Designing a minibinder for a Streptomyces phosphoribosyltransferase family protein

A protein surface that mixes greasy and polar groups sets a binder two tasks at once. Nonpolar side chains gain from being covered, while polar ones need new partners to replace any water they lose. The site on this target, a phosphoribosyltransferase family protein from an unclassified Streptomyces, posed that problem on a mostly helical surface, where aromatic rings and a methionine lay beside asparagine, serines and arginines.

The target sequence was: MLRDVYVKAGVIDTGSYLTTINELCDQLPALRPELLWYVTANLRSRVDLAGVTKVLVEEEKGAPIGVAFSLMSGLPLAMARHYPYDFPSPRVDFSSEYDRSTLHVNGIEAGDRVCIVDDTLSTGGTVSALIQAVERQGAKVEHFAVVVEKEGNGGRERLEGEFGIPVHSLLTVRITAGQVEFVEGIC

The starting design, a 65-residue minibinder, was: MTREDYRAIFRLFDTFAATQKEIREERAETDDEGERERLDELSELAYEVLMAGYRAIARRIARRQ

This is the structural model for those sequences.
Amino acid sequence: MLRDVYVKAGVIDTGSYLTTINELCDQLPALRPELLWYVTANLRSRVDLAGVTKVLVEEEKGAPIGVAFSLMSGLPLAMARHYPYDFPSPRVDFSSEYDRSTLHVNGIEAGDRVCIVDDTLSTGGTVSALIQAVERQGAKVEHFAVVVEKEGNGGRERLEGEFGIPVHSLLTVRITAGQVEFVEGIC
Amino acid sequence: MTREDYRAIFRLFDTFAATQKEIREERAETDDEGERERLDELSELAYEVLMAGYRAIARRIARRQ
């Protein structure tokens, strides 16, 4: 079910990097409920949620998965958003070498223990900055749960090595010109 | 939705998670391709059982309305 999504999508060369445009991440075609159920139930099954208080997702591509994960776990959903709020409110701002904008982390409070959910792990730059922002609020990231991880891009090593945060994934891929290679994981 | 319905749903997901963990552990202990394929089929069956259980609960909830 999941691998077929990447086979059908194929590889796109943006000039700067190789990627896919697919049903899961882009709703092109529209995301089937069966696929969202399958992916999210299996992802939840990988994470020990004991002591976890919040699910955190970053908009945009991971948001449908984060919503479904929240419903399946019974945990409240927090969200990191780019929305330009025009009133003062509790925010965590961050920047990284890969991010030129401010994310506003909504729904995280001091003492929270957080499971971050996303669609794809590549270099880990965006999620690393998000982890630091959460921790500046007095919360702690316990898990990173991602549907697809790209082998060879260093994301797992960065999160597990630099932050000591377990990475849970369903499918490990390598994207080369012309194809997606499935290294390991569910079908 | 009642408190009992909520508990039943979360018990389904907890049971599914435990089952998948056992299958993954057994799969990691073998290099036999036939055994790995059988375990993958069992994992897919476990997912089908999860969905059947959820639908049964959903039908009960709908009948009460």
């Amino acid at each position: 079910m999941l691998r077929d999504v990447y086979v059908k999508a194929g590889v796109i060369d943006t000039g700067s990097y190789l990627t896919t445009i697919n049903e899961l991440c882009d709703q092109l075609p529209a995301l089937r409920p069966e696929l969202l159920w399958y992916v999210t139930a299996n992802l939840r099954s990988r994470v020990d949620l004991a002591g976890v208080t919040k699910v955190l997702v970053e908009e945009e591509k991971g948001a449908p998965i984060g919503v479904a994960f929240s419903l399946m776990s019974g945990l409240p959903l927090a969200m990191a958003r780019h929305y330009p709020y025009d009133f003062p409110s509790p925010r965590v701002d961050f920047s990284s070498e890969y991010d030129r904008s401010t994310l506003h982390v909504n729904g995280i409070e001091a003492g929270d223990r957080v499971c971050i959910v996303d669609d794809t792990l590549s270099t880990g730059g965006t999620v690393s900055a998000l982890i630091q922002a959460v921790e500046r609020q007095g919360a702690k990231v316990e898990h990173f749960a991602v549907v697809v991880e790209k082998e060879g891009n260093g994301g797992r090593e960065r999160l597990e090595g630099e932050f000591g945060i377990p990475v849970h994934s369903l499918l490990t891929v390598r994207i080369t010109a012309g194809q997606v290679e499935f290294v390991e994981g569910i079908c | 939705m009642t408190r009992e319905d909520y508990r039943a749903i979360f018990r389904l997901f907890d049971t599914f998670a435990a089952t998948q963990k056992e299958i993954r552990e057994e799969r990691a202990e073998t290099d036999d391709e036939g055994e790995r394929e059988r375990l993958d089929e069992l994992s897919e069956l476990a997912y089908e059982v999860l969905m059947a259980g959820y639908r049964a609960i959903a039908r009960r909830i709908a009948r009460r309305q």

All structures and binding effects described here were computed, and none was measured in an experiment.

The binder met the target with two helices. The first reached from the target's Met72, Ser73 and Gly74 across to its Ala41 to Arg46 stretch, and the second lay over the target's Trp37 and Tyr38. In each round, a script made mutations in the best design so far, called the parent sequence.

Round 1 changed phenylalanine 10 to alanine in the first helix and tyrosine 54 to leucine in the second. Phe10 had rested against the target's Met72, Ser73 and Gly74, and Tyr54 against its Trp37. The variant ranked worse than the parent sequence and could not be placed reliably on the target. Removing both rings may have cost nonpolar contact, though their effects could not be separated.

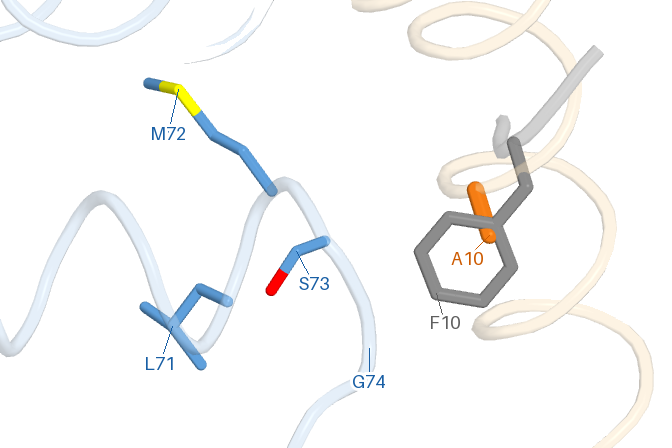
Phenylalanine 10 to alanine beside target Met72, Ser73 and Gly74, with the old side chain gray, the new one orange and target residues blue. In every panel, a dashed line is a polar contact in that particular model; the text counts only contacts that most of the models share.

Round 2 took phenylalanine 16 to histidine and glutamate 44 to tyrosine. Phe16 had covered the target's Ala41, Asn42 and Ser45, while Glu44 had touched and hydrogen bonded to its Tyr38. The pair was predicted to diminish binding, and no dependable pose emerged. Histidine is more polar than phenylalanine, and tyrosine puts a bulky ring in place of a carboxylate, so either could have disturbed the fit.

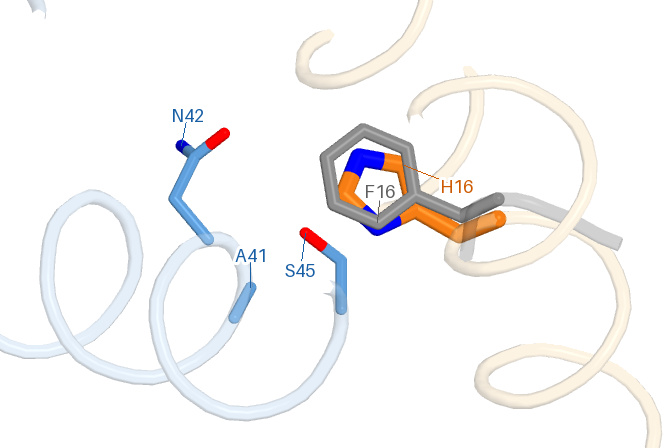
Phenylalanine 16 to histidine, with target Ala41, Asn42 and Ser45.

In round 3, the mutations were phenylalanine 13 to glutamine and glutamine 20 to lysine. Phe13 had sat among the target's Trp37, Arg44 and Met72, and Gln20 had hydrogen bonded to its Asn42 and touched its Ser45. This design scored below the parent sequence, with its placement uncertain. Possibly the lysine's positive charge was unwelcome near the target's arginines, or glutamine was too polar for position 13.

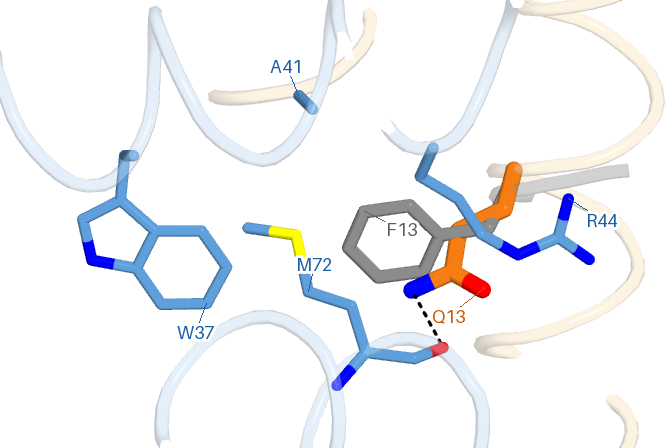
Phenylalanine 13 to glutamine, with target Trp37, Arg44 and Met72.

Round 4 changed aspartate 14 to glutamate and tyrosine 47 to phenylalanine. Asp14 had formed a salt bridge with target Arg44. Tyr47 had lain against target Trp37, Tyr38 and Ala41, hydrogen bonding to the backbone of Tyr38. The modelled interaction got weaker, and the new contacts could not be trusted. Both swaps are conservative, but a longer acid may misalign a salt bridge, and phenylalanine has no hydroxyl to offer a backbone.

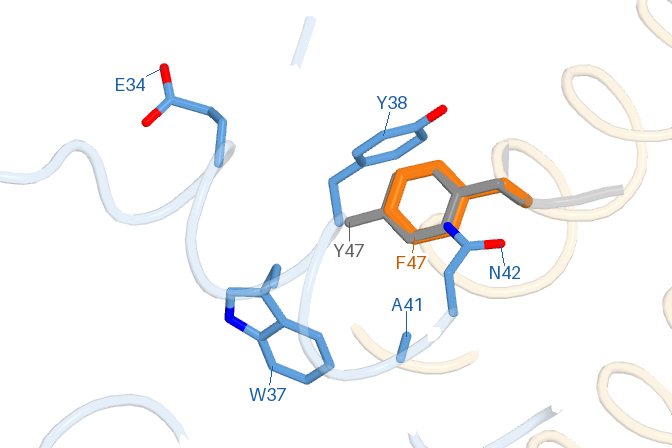
Tyrosine 47 to phenylalanine, overlaid on the parent's pose near target Trp37, Tyr38 and Ala41.

Round 5 combined phenylalanine 10 to leucine, aspartate 14 to glycine and glutamine 20 to asparagine. The old residues had met the target's Met72 to Gly74 patch, Arg44, and Asn42 and Ser45, respectively. The combination ranked worse and had no clear binding pose. Glycine cannot form the salt bridge and tends to loosen helices, while asparagine has less reach than glutamine, but no single mutation could be blamed.

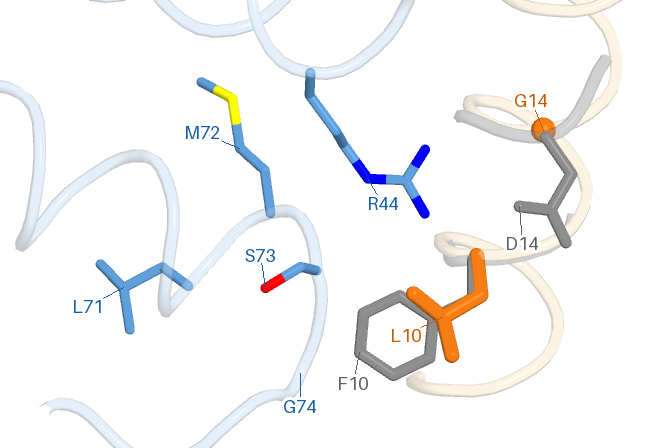
Phenylalanine 10 to leucine and aspartate 14 to glycine, overlaid on the parent's pose near target Arg44 and Leu71 to Gly74.

Glutamine 20 to glutamate and tyrosine 47 to leucine made up round 6. Both old side chains had formed hydrogen bonds, to the target's Asn42 and the backbone of its Tyr38 respectively. The variant scored below the parent sequence, leaving its contacts unresolved. Neither a charged glutamate nor a leucine side chain can donate a hydrogen bond, which may account for the loss.

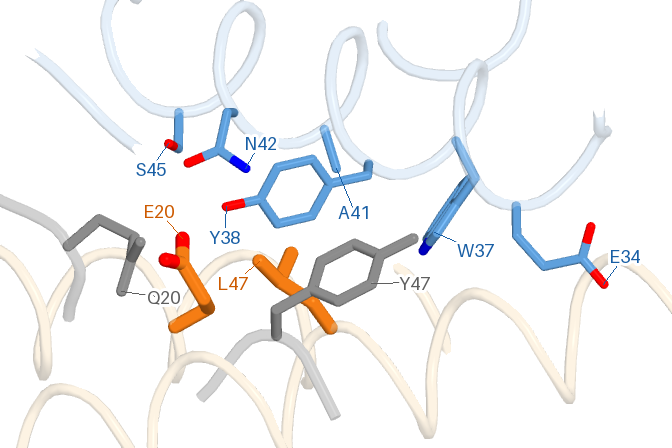
Tyrosine 47 to leucine and glutamine 20 to glutamate, with target Trp37, Tyr38, Asn42 and Ser45.

Round 7 changed aspartate 14 to tyrosine, alanine 17 to tyrosine and tyrosine 47 to histidine. Asp14 had paired with target Arg44, Ala17 had sat against target Ser45, and Tyr47 had covered target Trp37 and Tyr38. Predicted binding diminished, and the binder's position was in doubt. A large ring in alanine's place could have crowded the interface, on top of the loss of the acid.

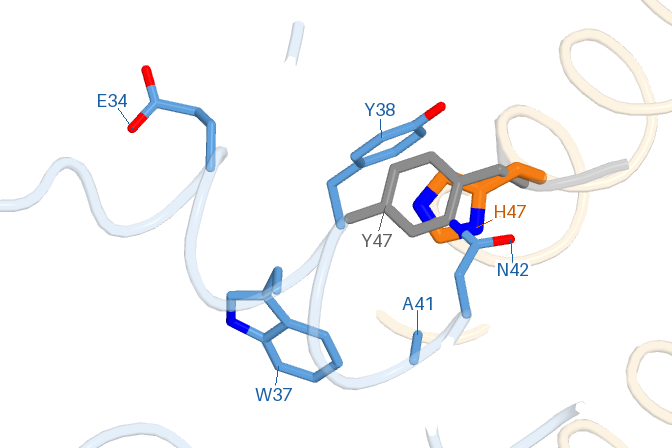
Tyrosine 47 to histidine, overlaid on the parent's pose near target Trp37, Tyr38 and Ala41.

Round 8 altered neighbors, isoleucine 9 to phenylalanine and phenylalanine 10 to methionine. Ile9 had made no consistent contact with the target, whereas Phe10 had covered its Met72 to Gly74 patch. The result ranked worse. There was no reliable pose to explain why, and both replacements were still nonpolar.

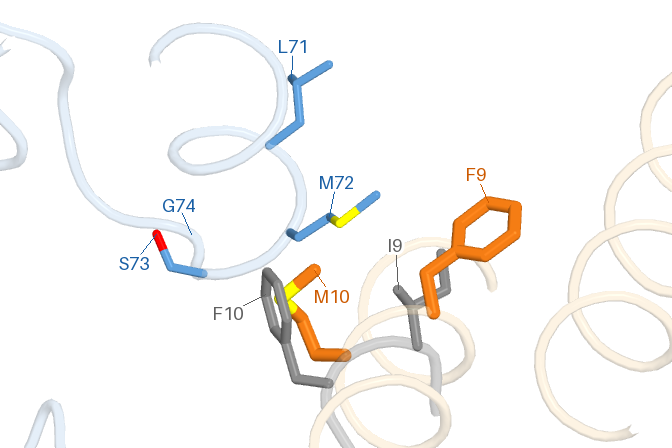
Phenylalanine 10 to methionine and isoleucine 9 to phenylalanine, with target Leu71 to Gly74.

Round 9 brought together phenylalanine 10 to leucine, tyrosine 47 to phenylalanine and methionine 51 to arginine. Phe10 had touched that same patch, and Tyr47 and Met51 had both leaned on target Trp37. The modelled interaction weakened, with no trustworthy arrangement of the two proteins. Plausible causes included the missing hydroxyl and a new charge where a nonpolar side chain had met the tryptophan.

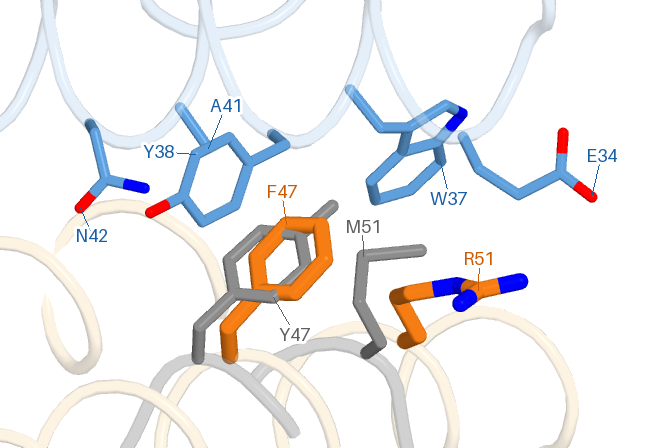
Tyrosine 47 to phenylalanine and methionine 51 to arginine, with target Glu34, Trp37 and Tyr38.

In round 10, phenylalanine 10 to histidine accompanied aspartate 14 to glutamine, replacing the partners of the target's Met72 patch and Arg44. This variant scored below the parent sequence, which was still the starting design. Its pose was uncertain, but a more polar ring may have suited the patch poorly, and a neutral amide cannot pair charges with arginine.

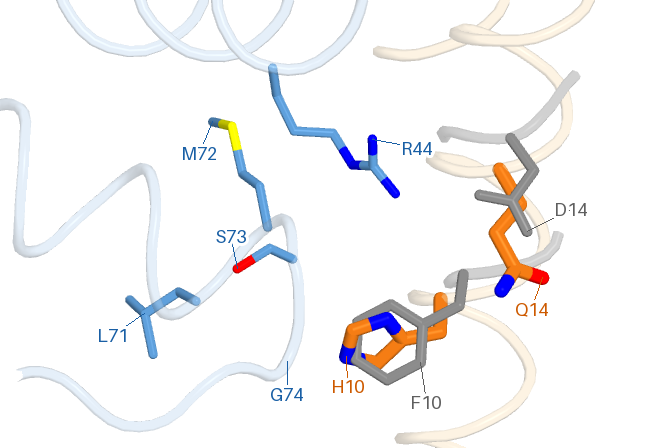
Phenylalanine 10 to histidine and aspartate 14 to glutamine, with target Arg44 and Leu71 to Gly74.

Round 11 changed phenylalanine 10 to leucine and arginine 60 to glutamate. Phe10 had lain on target Met72, Ser73 and Gly74, while Arg60, late in the second helix, had no regular partner on the target. The design ranked far better and became the parent sequence.

Leu10 touched target Ser73 and Gly74, and Glu60 stayed out of the interface. Nearby, the binder's Tyr6 gained a hydrogen bond to the backbone of target Leu71 and contact with Gly74. The smaller leucine may have let that end of the helix settle into place, while the charge reversal may have helped from a distance. Neither was tested alone, and the same leucine had appeared in rounds 5 and 9, where its companion mutations perhaps masked any benefit.

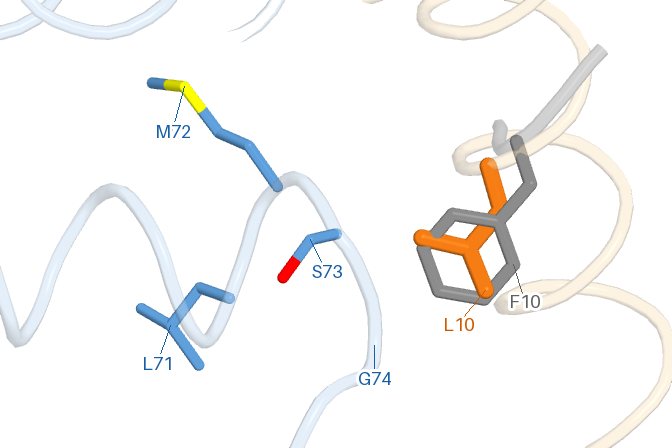
Phenylalanine 10 to leucine, with target Leu71, Met72, Ser73 and Gly74.

Round 12 changed phenylalanine 13 to valine, glutamate 22 to arginine and glutamate 29 to alanine, all in the first helix. Phe13 had contacted target Trp37, Ala41, Arg44 and Met72, and neither glutamate had engaged the target steadily. The set was predicted to boost binding and was carried forward.

Val13 touched only target Arg44, and Arg22 and Ala29 found no lasting partners. The binder's Leu10 now reached target Met72, its Arg24 hydrogen bonded to target Ser45, and its Tyr47 to the backbone of target Glu34. Meanwhile, Tyr6 lost touch with target Gly74, and Tyr47 with target Ala41. Less bulk at position 13 may have allowed the helices to reseat, although the charge changes could also have contributed.

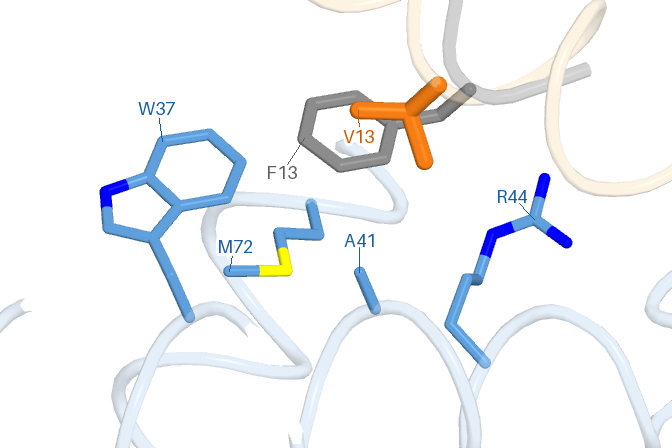
Phenylalanine 13 to valine, with target Trp37, Ala41, Arg44 and Met72.

Round 13 took leucine 45 to glutamate and alanine 58 to methionine, at second-helix positions without stable target contacts. The variant scored above the parent sequence and replaced it. Neither new residue engaged the target, and the binder's Tyr47 lost its hydrogen bond to the backbone of target Glu34, so the contacts did not explain the gain.

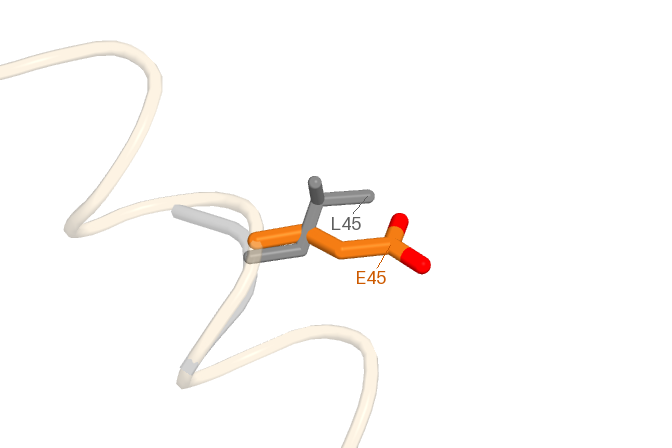
Leucine 45 to glutamate, with no target residue near enough to draw.

Round 14 paired aspartate 14 to glutamine with alanine 17 to serine. Asp14 had still bridged to target Arg44, and Ala17 had rested on target Ser45. The modelled interaction got far weaker, and no credible pose remained. Losing the charge pair was a likely cause, though serine is also more polar than alanine and less favorable in a helix.

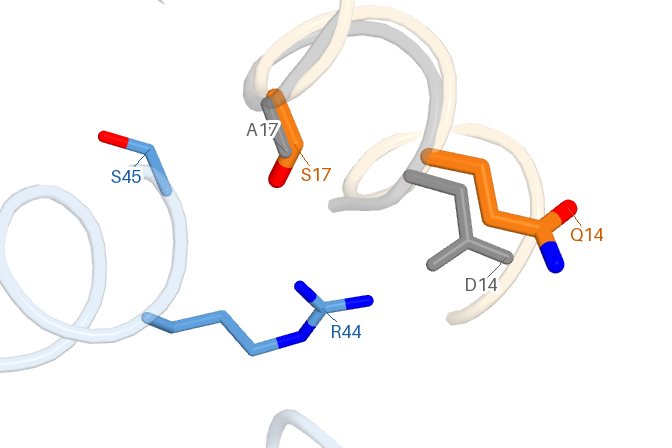
Alanine 17 to serine and aspartate 14 to glutamine, overlaid on the parent's pose near target Arg44 and Ser45.

Round 15 changed threonine 15 to glutamate and glutamate 26 to arginine, at first-helix positions that had made no persistent contact with the target. The design ranked about the same, and the parent sequence was kept. The new side chains also stayed clear of the target, which probably explained the indifference.

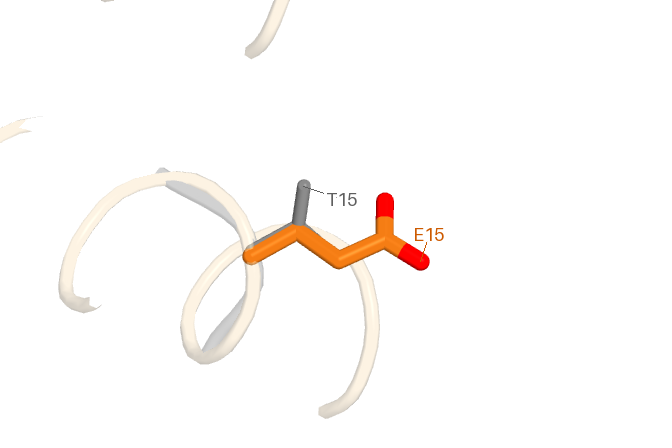
Threonine 15 to glutamate, with no target residue within drawing range.

In round 16, the mutations were leucine 10 to glutamine and methionine 58 to glutamine. Leu10 had covered target Met72, Ser73 and Gly74, while Met58 had been outside the interface. The variant scored far below the parent sequence. Gln10 hydrogen bonded to the backbone of target Leu71, but Tyr6 lost its own bond there and the leucine's packing disappeared. Val13 gained contact with target Met72, and Gln58 had no steady partner. The new hydrogen bond seemingly just replaced an existing one at the price of nonpolar cover, though position 58 may have played a part.

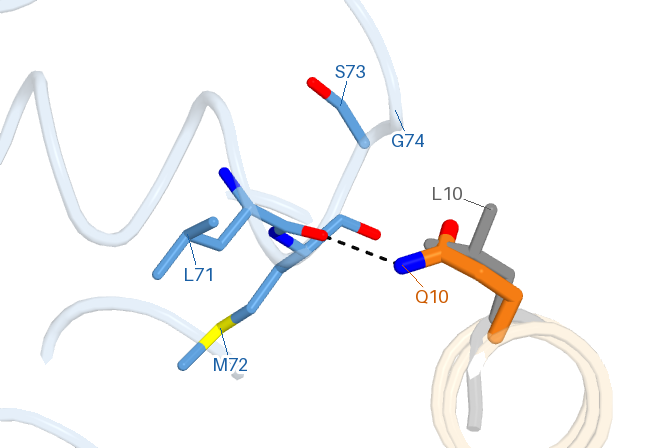
Leucine 10 to glutamine, with target Leu71, Met72, Ser73 and Gly74.

Round 17 changed valine 13 to phenylalanine and aspartate 14 to glutamate. In the parent sequence, Val13 had only grazed target Trp37, Arg44 and Met72, and Asp14 had held the salt bridge to target Arg44. The pair was predicted to diminish binding sharply, and the binder could not be positioned with confidence. The restored ring and longer acid may have crowded that arginine, a reading consistent with rounds 4 and 12.

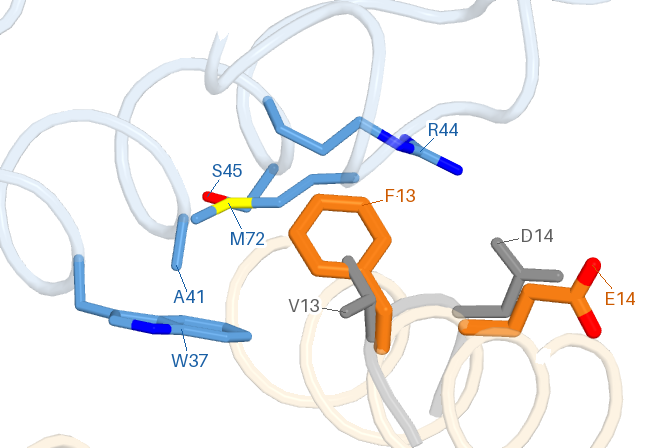
Valine 13 to phenylalanine and aspartate 14 to glutamate, overlaid on the parent's pose near target Trp37, Arg44 and Met72.

The best design overall came from round 13. It carried Leu10, Val13, Arg22, Ala29, Glu45, Met58 and Glu60, ranked far better than the start, and had a confidently predicted interface.

Its sequence was: MTREDYRAILRLVDTFAATQKRIREERAATDDEGERERLDELSEEAYEVLMAGYRAIMREIARRQ

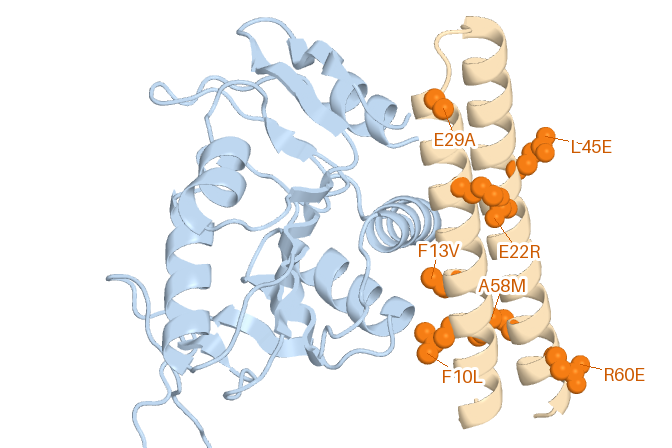
The whole final complex, with the target pale blue, the binder pale orange and side chains that differ from the start as orange spheres.

Along the binder's first helix, the predictions favored a medium-sized nonpolar residue, Leu10, on the target's Met72 to Gly74 patch, with Tyr6 hydrogen bonding to the backbone of target Leu71. They favored a compact valine at position 13 and a short acid, Asp14, opposite target Arg44. Further along, the aromatic Phe16, small Ala17 and polar Gln20 and Arg24 covered the target's Ala41 to Arg46 stretch, with hydrogen bonds to its Asn42 and Ser45. On the second helix, the favored design kept Glu44 and Tyr47 hydrogen bonded to target Tyr38, and the nonpolar surfaces of Tyr47, Met51 and Tyr54 against target Trp37.

The predictions argued against polar residues at binder position 10 and against replacing Asp14, Ala17, Gln20 or Tyr47, even with close relatives. Every such variant ranked worse, although each carried other mutations too, so these preferences were inferred from combinations.